The target was a head decoration protein from Pseudomonadota, possibly a single domain of it, with the sequence: MTVLTQPPGMGDVLKYELNPNFTRESVTLLAGAAYPVGAVLGRITASGKYKLATSGGTDGAQTAAAVLLYAVDATAADASALVVTRGPAIVSKAALVFDATVDDPAKTVTKHGQLTALGIIPRDTA

The starting binder was a 122-residue nanobody (VHH): QVQLQESGGGLVQAGGSLRLSCAASGTSGRIFVMGWYRQAPGKERELVASILDEGIASYADSVKGRFTISRDNAKNTVYLQMNSLKPEDTAVYYCAVDVLYDDDYENARRYWGQGTQVTVSS

Structure prediction before any mutation:
């Protein structure tokens, strides 16, 4: 059996989507990070920019608001990104990528619930 | 063969209400998403509202606060309550369902109703 080392693509994350014109948005990612495909993002209320959704905090990004469809390098500057912000959509649980503060199963379940409230439903692939 | 029977369209004065219904039958698959689309003359068909079998609803911005989608999973029926209707809501309204076979989300199949006319006069 060969272990694949290639990073996930959009099809590894997004398994179903009712209507891309409805479910997707172009947003700004906050500088200071490289964001992988499947990143779970929150929206910063003050700026409207997105970053990895945190466990805890009060800036608005503590609530999951989107899932990233294509990798974006925002290390040096803010960058545009295509994200799913609402459903109906199904995403693979295994392909989701979380901020370092989401560091236990209960916090992960909380993020799944926040995405579910948007109609973005995390599912196991089997 | 999946069949969709729409009802509830018609002519109404601005500010009025209509309730659309659509019953789905003829599938052994799971009716995962039910929704309403509309197409005005000279315009693209657009999503109005959708609802998952889990009950999570989504709405186009142009109808939020005025339209309510609901479904009855036992009857495989979706409803659209349309309140505070405007002339801009005039369109053919289409019911659509996304059906899953063997929980295969990547190969969901969409089936369409024949449409029902909604006309909102000023």
């Amino acid at each position: 059996m060969t272990v694949l080392t290639q990073p996930p693509g959009m099809g590894d994350v997004l398994k179903y989507e009712l209507n891309p014109n409805f479910t997707r948005e172009s947003v700004t990612l906050l500088a200071g990070a490289a964001y992988p495909v499947g990143a779970v993002l929150g929206r910063i209320t003050a700026s409207g920019k997105y970053k990895l959704a945190t466990s805890g905090g009060t800036d608005g990004a503590q609530t999951a608001a989107a899932v990233l469809l294509y990798a974006v390098d925002a290390t040096a500057a803010d960058a545009s990104a295509l994200v799913v912000t609402r459903g109906p959509a199904i995403v693979s649980k295994a392909a989701l990528v979380f901020d370092a503060t989401v560091d236990d199963p209960a916090k992960t379940v909380t993020k799944h619930g926040q995405l579910t409230a948007l109609g973005i439903i995390p599912r196991d692939t089997a | 063969q999946v069949q969709l029977q729409e009802s509830g369209g018609g002519l109404v004065q601005a500010g009025g209400s209509l309730r659309l219904s659509c019953a789905a039958s003829g599938t052994s698959g799971r009716i995962f998403v039910m929704g309403w689309y509309r197409q005005a003359p000279g315009k693209e068909r657009e999503l109005v509202a959708s609802i998952l079998d889990e009950g999570i609803a989504s709405y186009a911005d142009s109808v939020k606060g005025r339209f309510t989608i609901s479904r009855d999973n036992a009857k495989n029926t979706v409803y659209l309550q349309m309140n505070s209707l405007k002339p801009e809501d005039t369109a053919v309204y289409y019911c659509a369902v996304d059906v899953l076979y063997d929980d295969d989300y990547e190969n969901a199949r969409r089936y369409w109703g024949q449409g029902t006319q909604v006309t909102v006069s000023s």

Residues are numbered sequentially along each chain, without an antibody numbering scheme. Every structure and every effect on binding described here was computed, not measured.

The site on the target combined strand residues (Lys15, Tyr16, Ala89, Ile90, Ile121, Arg123), loop residues (Leu18, Asn19, Arg86 to Pro88, Gly119) and helical residues (Phe22, Thr116, Leu118). The nanobody's CDR1 lay against Tyr16, its CDR2 covered Pro88 and its surroundings, and its CDR3 reached Lys15, Tyr16 and Arg123. From the framework, Leu47 rested on target Leu18 and Phe22, and Asp61 paired with target Arg86. A script chose the swaps, all in the binder, and applied each set to the running best.

In the first step, owing to S50L, D98N, Y105W and A108D, the predicted complex weakened sharply. No reliable pose emerged, so only the original contacts could be read. Binder Ser50 and Ala108 had been small residues against target Pro88 and Tyr16, Asp98 had hydrogen-bonded to Tyr16, and Tyr105 to Arg123. Added bulk, or a charge beside the tyrosine ring, may have been hard to accommodate. The starting design remained the running best.

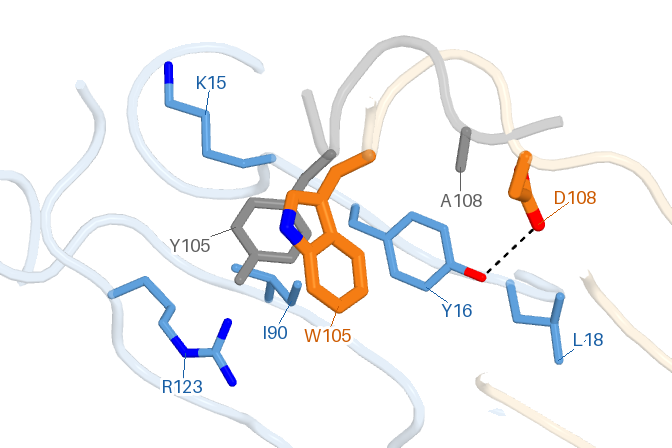
Y105W and A108D near target Lys15, Tyr16 and Arg123, with old side chains in gray, new ones in orange and target residues in blue. In every panel, a dashed line is a polar contact in that particular model; the discussion ignores those that don't recur across predictions.

The next step, L52F with S58N in CDR2, was a predicted improvement on the running best. Binder Leu52 had touched target Pro88 and Ile121, whereas the broader phenylalanine also reached Tyr16, Ala89 and Ile90, a largely hydrophobic surface suited to a flat ring. Binder Asn58 gave up the serine's packing on Phe22 but kept its hydrogen bond to the Gly87 backbone and added another to that of Leu118. Either swap could have supplied the gain, and both were carried forward.

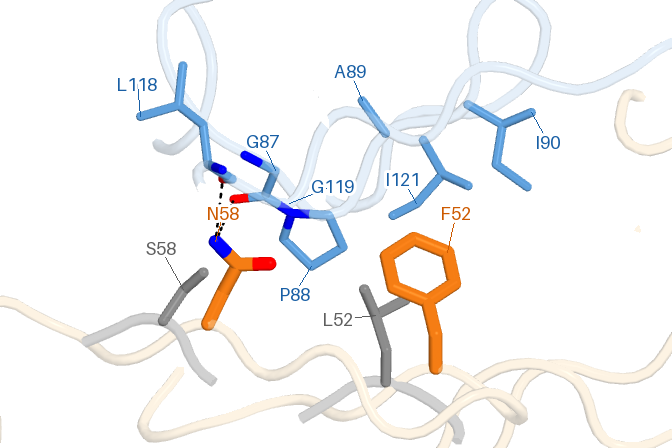
L52F and S58N beside target Gly87, Pro88, Ile90, Leu118 and Ile121.

As a result of F32Y, S50T and Y105F, predicted affinity fell steeply, and the model could not place the binder with confidence. Each change was small. Binder Phe32, on target Tyr16 and Ile90, gained a hydroxyl, Ser50 gained a methyl near Pro88, and Tyr105 lost its hydroxyl. That loss would remove the side chain's means of hydrogen-bonding to target Arg123, one plausible cause. The set was discarded.

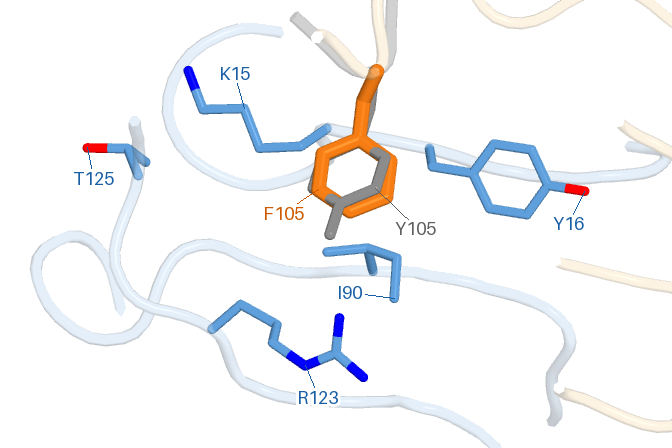
Y105F among target Lys15, Tyr16, Ile90 and Arg123.

Taken together, F52L, E54Q, Y59V and R110Q appeared to favor binding in the prediction. The contacts explained this poorly, since binder Leu52 retreated to target Pro88 and Ile121, and Gln54 lost the glutamate's salt bridge to Arg123. On the other hand, Val59 made a backbone hydrogen bond to target Arg86, and binder Val33 regained Leu18 and Pro88. Gln110, like the arginine before it, only grazed the target. All four swaps entered the running best.

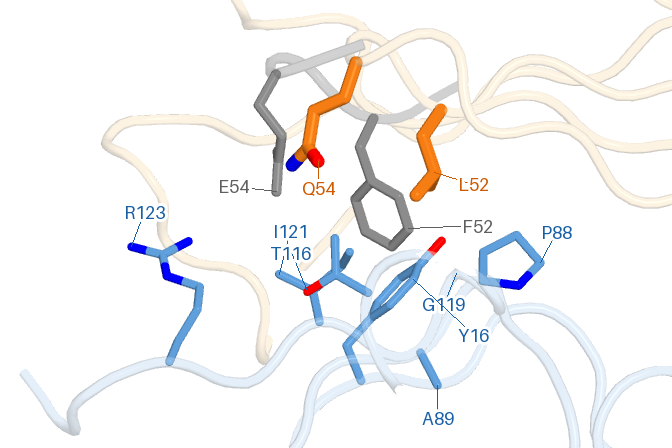
F52L and E54Q near target Pro88, Ile121 and Arg123.

Owing to V33A, N58D, V59Y and D98L, the modelled complex became much weaker and had no dependable pose. Alanine shortened a binder side chain that had touched target Tyr16, Leu18 and Pro88. Aspartate could not donate a hydrogen bond to the Leu118 backbone as Asn58 could, and leucine could not replace the polar link from Asp98 to Tyr16. Tyr59 merely restored the starting residue. None was kept.

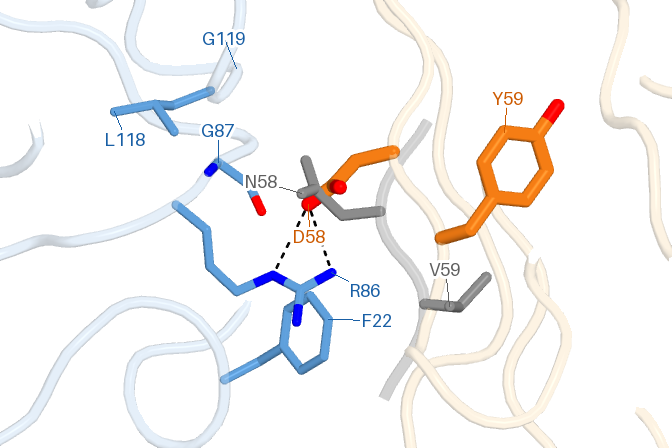
N58D and V59Y near target Phe22, Arg86, Gly87 and Leu118.

The step combining S50R, N58Y and E106S was a large predicted regression, again without a trustworthy pose. Much larger residues replaced binder Ser50, against target Pro88, and Asn58, against Phe22 and Arg86, so crowding was a reasonable suspicion. Serine also removed the acidic side chain that had rested on target Lys15. The running best stood.

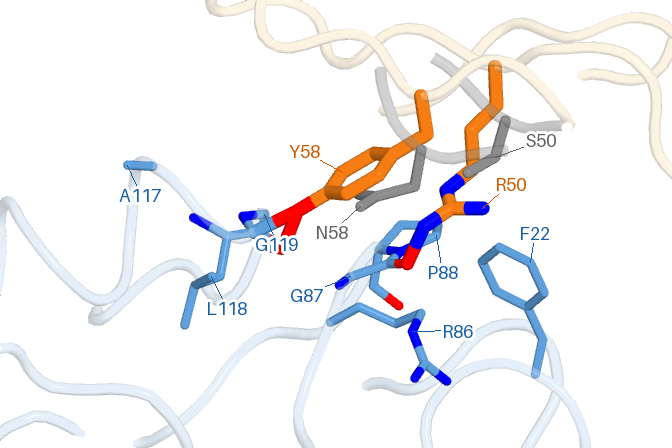
N58Y and S50R around target Phe22, Arg86, Pro88 and Leu118.

As a result of L52F, Q54V and Q110H, computed affinity increased. Binder Phe52 again extended beyond target Pro88 and Ile121 to Tyr16, Ala89 and Ile90. Beside it, binder Ile56 gained Ile121 and Asn58 settled on Gly87 and Pro88, although Val33 lost Leu18 and Pro88. Val54 and His110 stayed as peripheral as the glutamines they replaced. The ring was thus the likeliest contributor, though its effect was not isolated. This design became the running best.

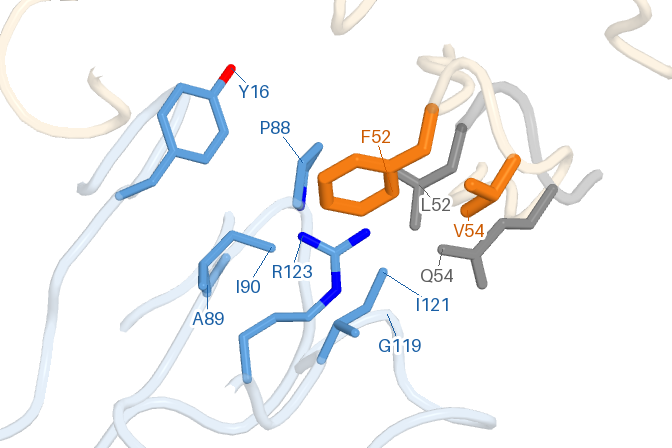
L52F and Q54V beside target Tyr16, Pro88, Ile90, Ile121 and Arg123.

As a group, V33T, I56L and Y105Q were predicted to disfavor binding strongly, and their pose was uncertain. Threonine put a hydroxyl where binder Val33 had met target Tyr16, and leucine moved the branch of a side chain fitted against Thr116 and Ile121. Glutamine could still form hydrogen bonds but lacked the ring that Tyr105 had laid on target Ile90. Any of these might have loosened the packing, and all were dropped.

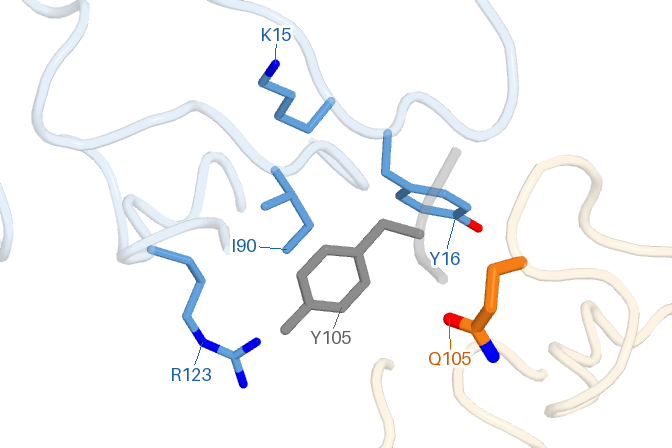
Y105Q, laid onto the earlier design's pose, near target Lys15, Ile90 and Arg123.

Owing to F32Y, F52V and V54T, the predicted complex weakened greatly. Binder Tyr32 kept the phenylalanine's contacts with target Tyr16 and Ile90, while Thr54 made no lasting contact. The clearest change was at Val52, which held only Pro88 and, unlike leucine or phenylalanine, fell short of Ile121. Binder Ile56 also lost Ile121, suggesting that this hydrophobic patch had been left poorly covered. The swaps were not retained.

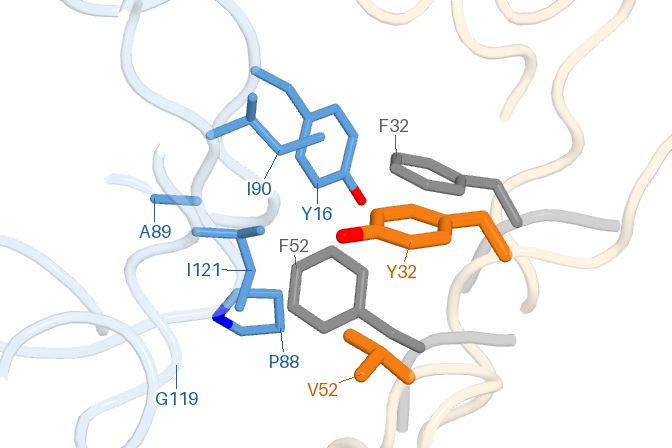
F52V and F32Y facing target Tyr16, Pro88, Ile90 and Ile121.

With F32Y, N58L, D98E and Y105F, the prediction fell far behind the running best and offered no credible pose. Leucine resembled binder Asn58 in size but lacked the amide for bonding to the target's Leu118 backbone. Phe105 again lacked the hydroxyl for Arg123, while the other two swaps enlarged residues touching Tyr16. Lost hydrogen bonds may have mattered, but the causes could not be separated, and the set was abandoned.

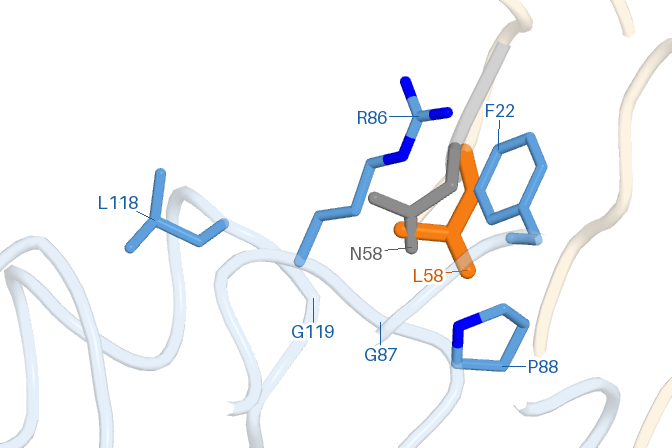
N58L, laid onto the earlier design's pose, near target Phe22, Gly87, Pro88 and Leu118.

As a result of V33L and S50H, expected affinity decreased markedly, with no well-defined pose. Binder Val33 had sat against target Tyr16 and Ser50 against Pro88. Both replacements were larger, which suggested that at least one of these positions had little spare room. Neither was adopted.

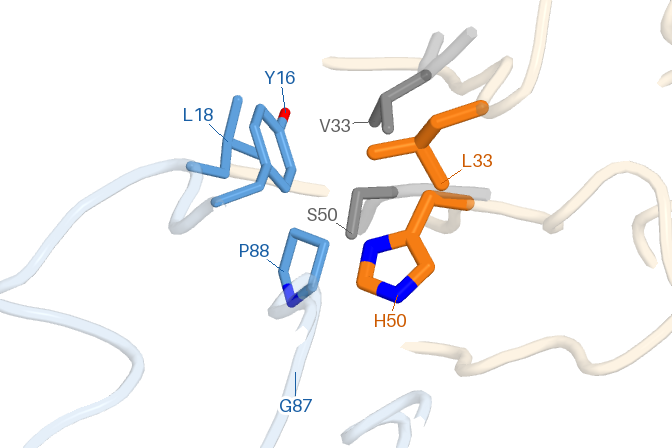
S50H and V33L beside target Tyr16, Leu18 and Pro88.

Taken together, F32Y, V33I, F52Y and D98E appeared highly unfavorable to predicted binding, and the binder's placement was unresolved. All four original residues had touched target Tyr16, and each swap added a hydroxyl or a carbon. Individually conservative changes may have jointly overfilled the space around that ring. The running best was unchanged.

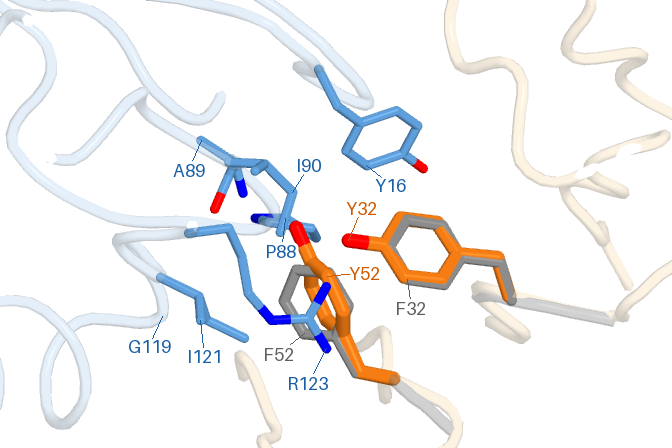
F52Y and F32Y, laid onto the earlier design's pose, around target Tyr16, Pro88 and Ile90.

After S50A, V59K and D98S, the modelled complex held about as well as before. Binder Ala50 packed on target Pro88 as serine had, and Lys59 remained at the margin near Phe22 and Arg86. Ser98 preserved both the packing and the hydrogen bond with Tyr16. Neither the hydroxyl at position 50 nor the charge at 98 therefore seemed essential. With no clear gain, these swaps were not carried forward.

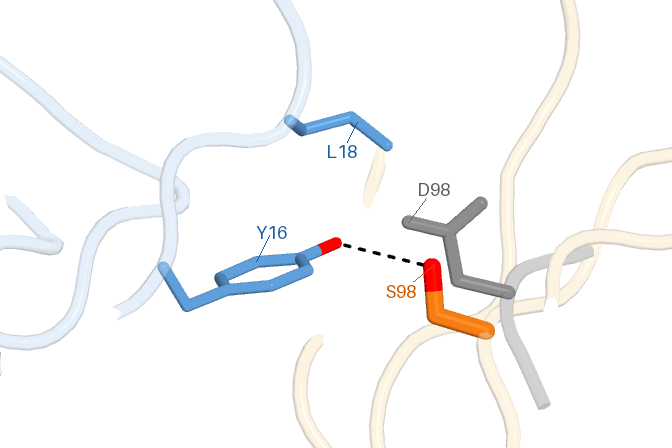
D98S beside target Tyr16 and Leu18.

The step comprising N58D, V59Y, D98E and E106K was a large predicted setback. Binder Asp58 bonded to the target's Gly87 backbone but lost Leu118 and Phe22. Lys106 broke the salt bridge with target Lys15 and brought a like charge near it. Tyr59 made a backbone bond to Arg86 and Glu98 kept its bond to Tyr16, although binder Ala108 lost Tyr16 and Phe32 lost Ile90. The changes at 58 and 106 were the most direct suspects, and the set was rejected.

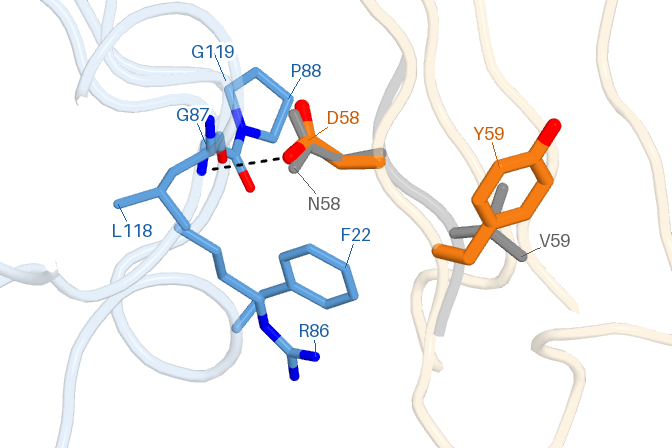
N58D and V59Y beside target Phe22, Arg86, Gly87, Pro88 and Leu118.

As a result of F52L, N58S, E106D and H110K, predicted affinity dropped substantially. Binder Leu52 shrank back to target Pro88 and Ile121, and Ser58 retained only Phe22, with no backbone hydrogen bond. Asp106 kept its charge but lost the salt bridge to Lys15, probably because it was too short, while Lys110 only brushed Leu18. Leu52 had featured in an earlier improvement, so it was unlikely to explain the whole loss. The running best was retained.

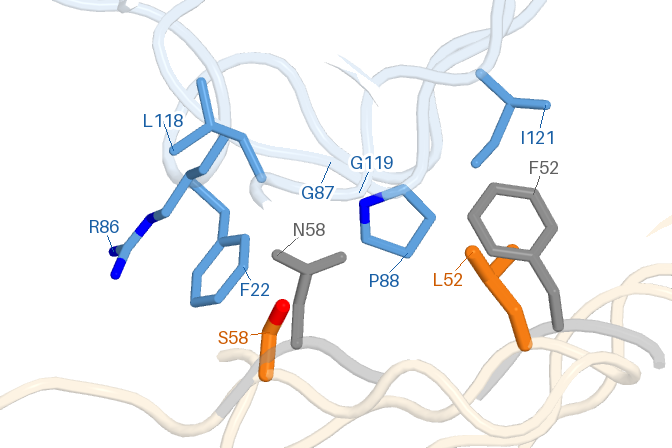
F52L and N58S near target Phe22, Pro88, Leu118 and Ile121.

In combination, F32E, F52W and I56H were predicted to disfavor binding heavily. Binder Glu32 formed a salt bridge with target Arg123 but abandoned Tyr16 and Ile90, and His56 kept Thr116 but lost Ile121. Trp52 preserved the phenylalanine's contacts and added a hydrogen bond to the Gly119 backbone. The new polar contacts apparently did not make up for the lost hydrophobic packing, and the swaps were set aside.

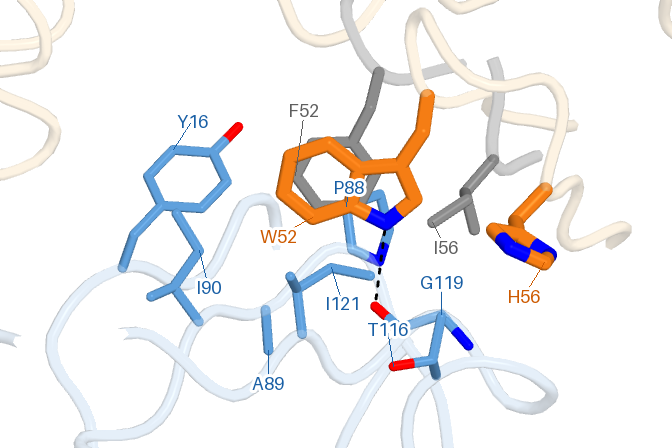
F52W and I56H near target Tyr16, Pro88, Thr116, Gly119 and Ile121.

The best design overall came from the seventh step and carried L52F, E54V, S58N, Y59V and R110H relative to the start. It was predicted to bind far better than the starting nanobody, with a confidently modelled interface. Its sequence was: QVQLQESGGGLVQAGGSLRLSCAASGTSGRIFVMGWYRQAPGKERELVASIFDVGIANVADSVKGRFTISRDNAKNTVYLQMNSLKPEDTAVYYCAVDVLYDDDYENARHYWGQGTQVTVSS

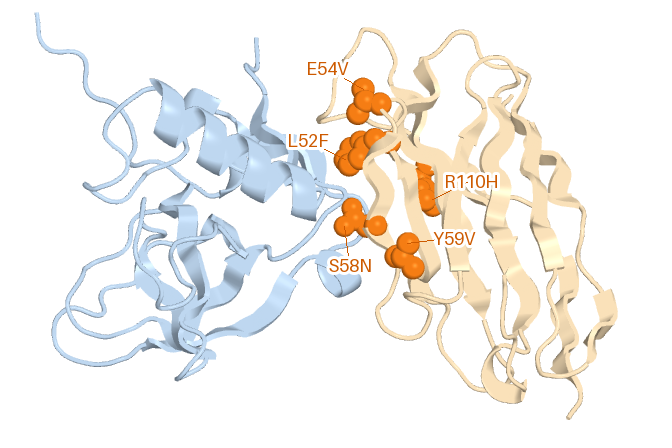
The final complex, with the target in pale blue, the binder in pale orange and side chains differing from the start as orange spheres.

Because swaps always came in groups, the preferences for this target remain inferences. The predictions favored hydrophobic cover of target Tyr16, Pro88, Ile90 and Ile121, supplied by binder Phe32, Val33, Phe52 and Ile56, with leucine a workable alternative at 52. They favored a small residue at 50, alanine at 108, and aspartate or serine at 98 to hydrogen-bond with Tyr16. Around this core, they favored Asn58 for the target's Leu118 backbone, Tyr105 for Ile90 and Arg123, and the full length of Glu106 for Lys15. Framework Leu47 and Asp61 kept their contacts but were never varied, while positions 54, 59 and 110 were peripheral and accepted different chemistries. The changes to avoid, on these predictions, were added bulk at 33 or 50, a residue as short as valine at 52, loss of the amide at 58 or the tyrosine at 105, a positive charge facing Lys15, and polar contacts gained at the expense of hydrophobic packing.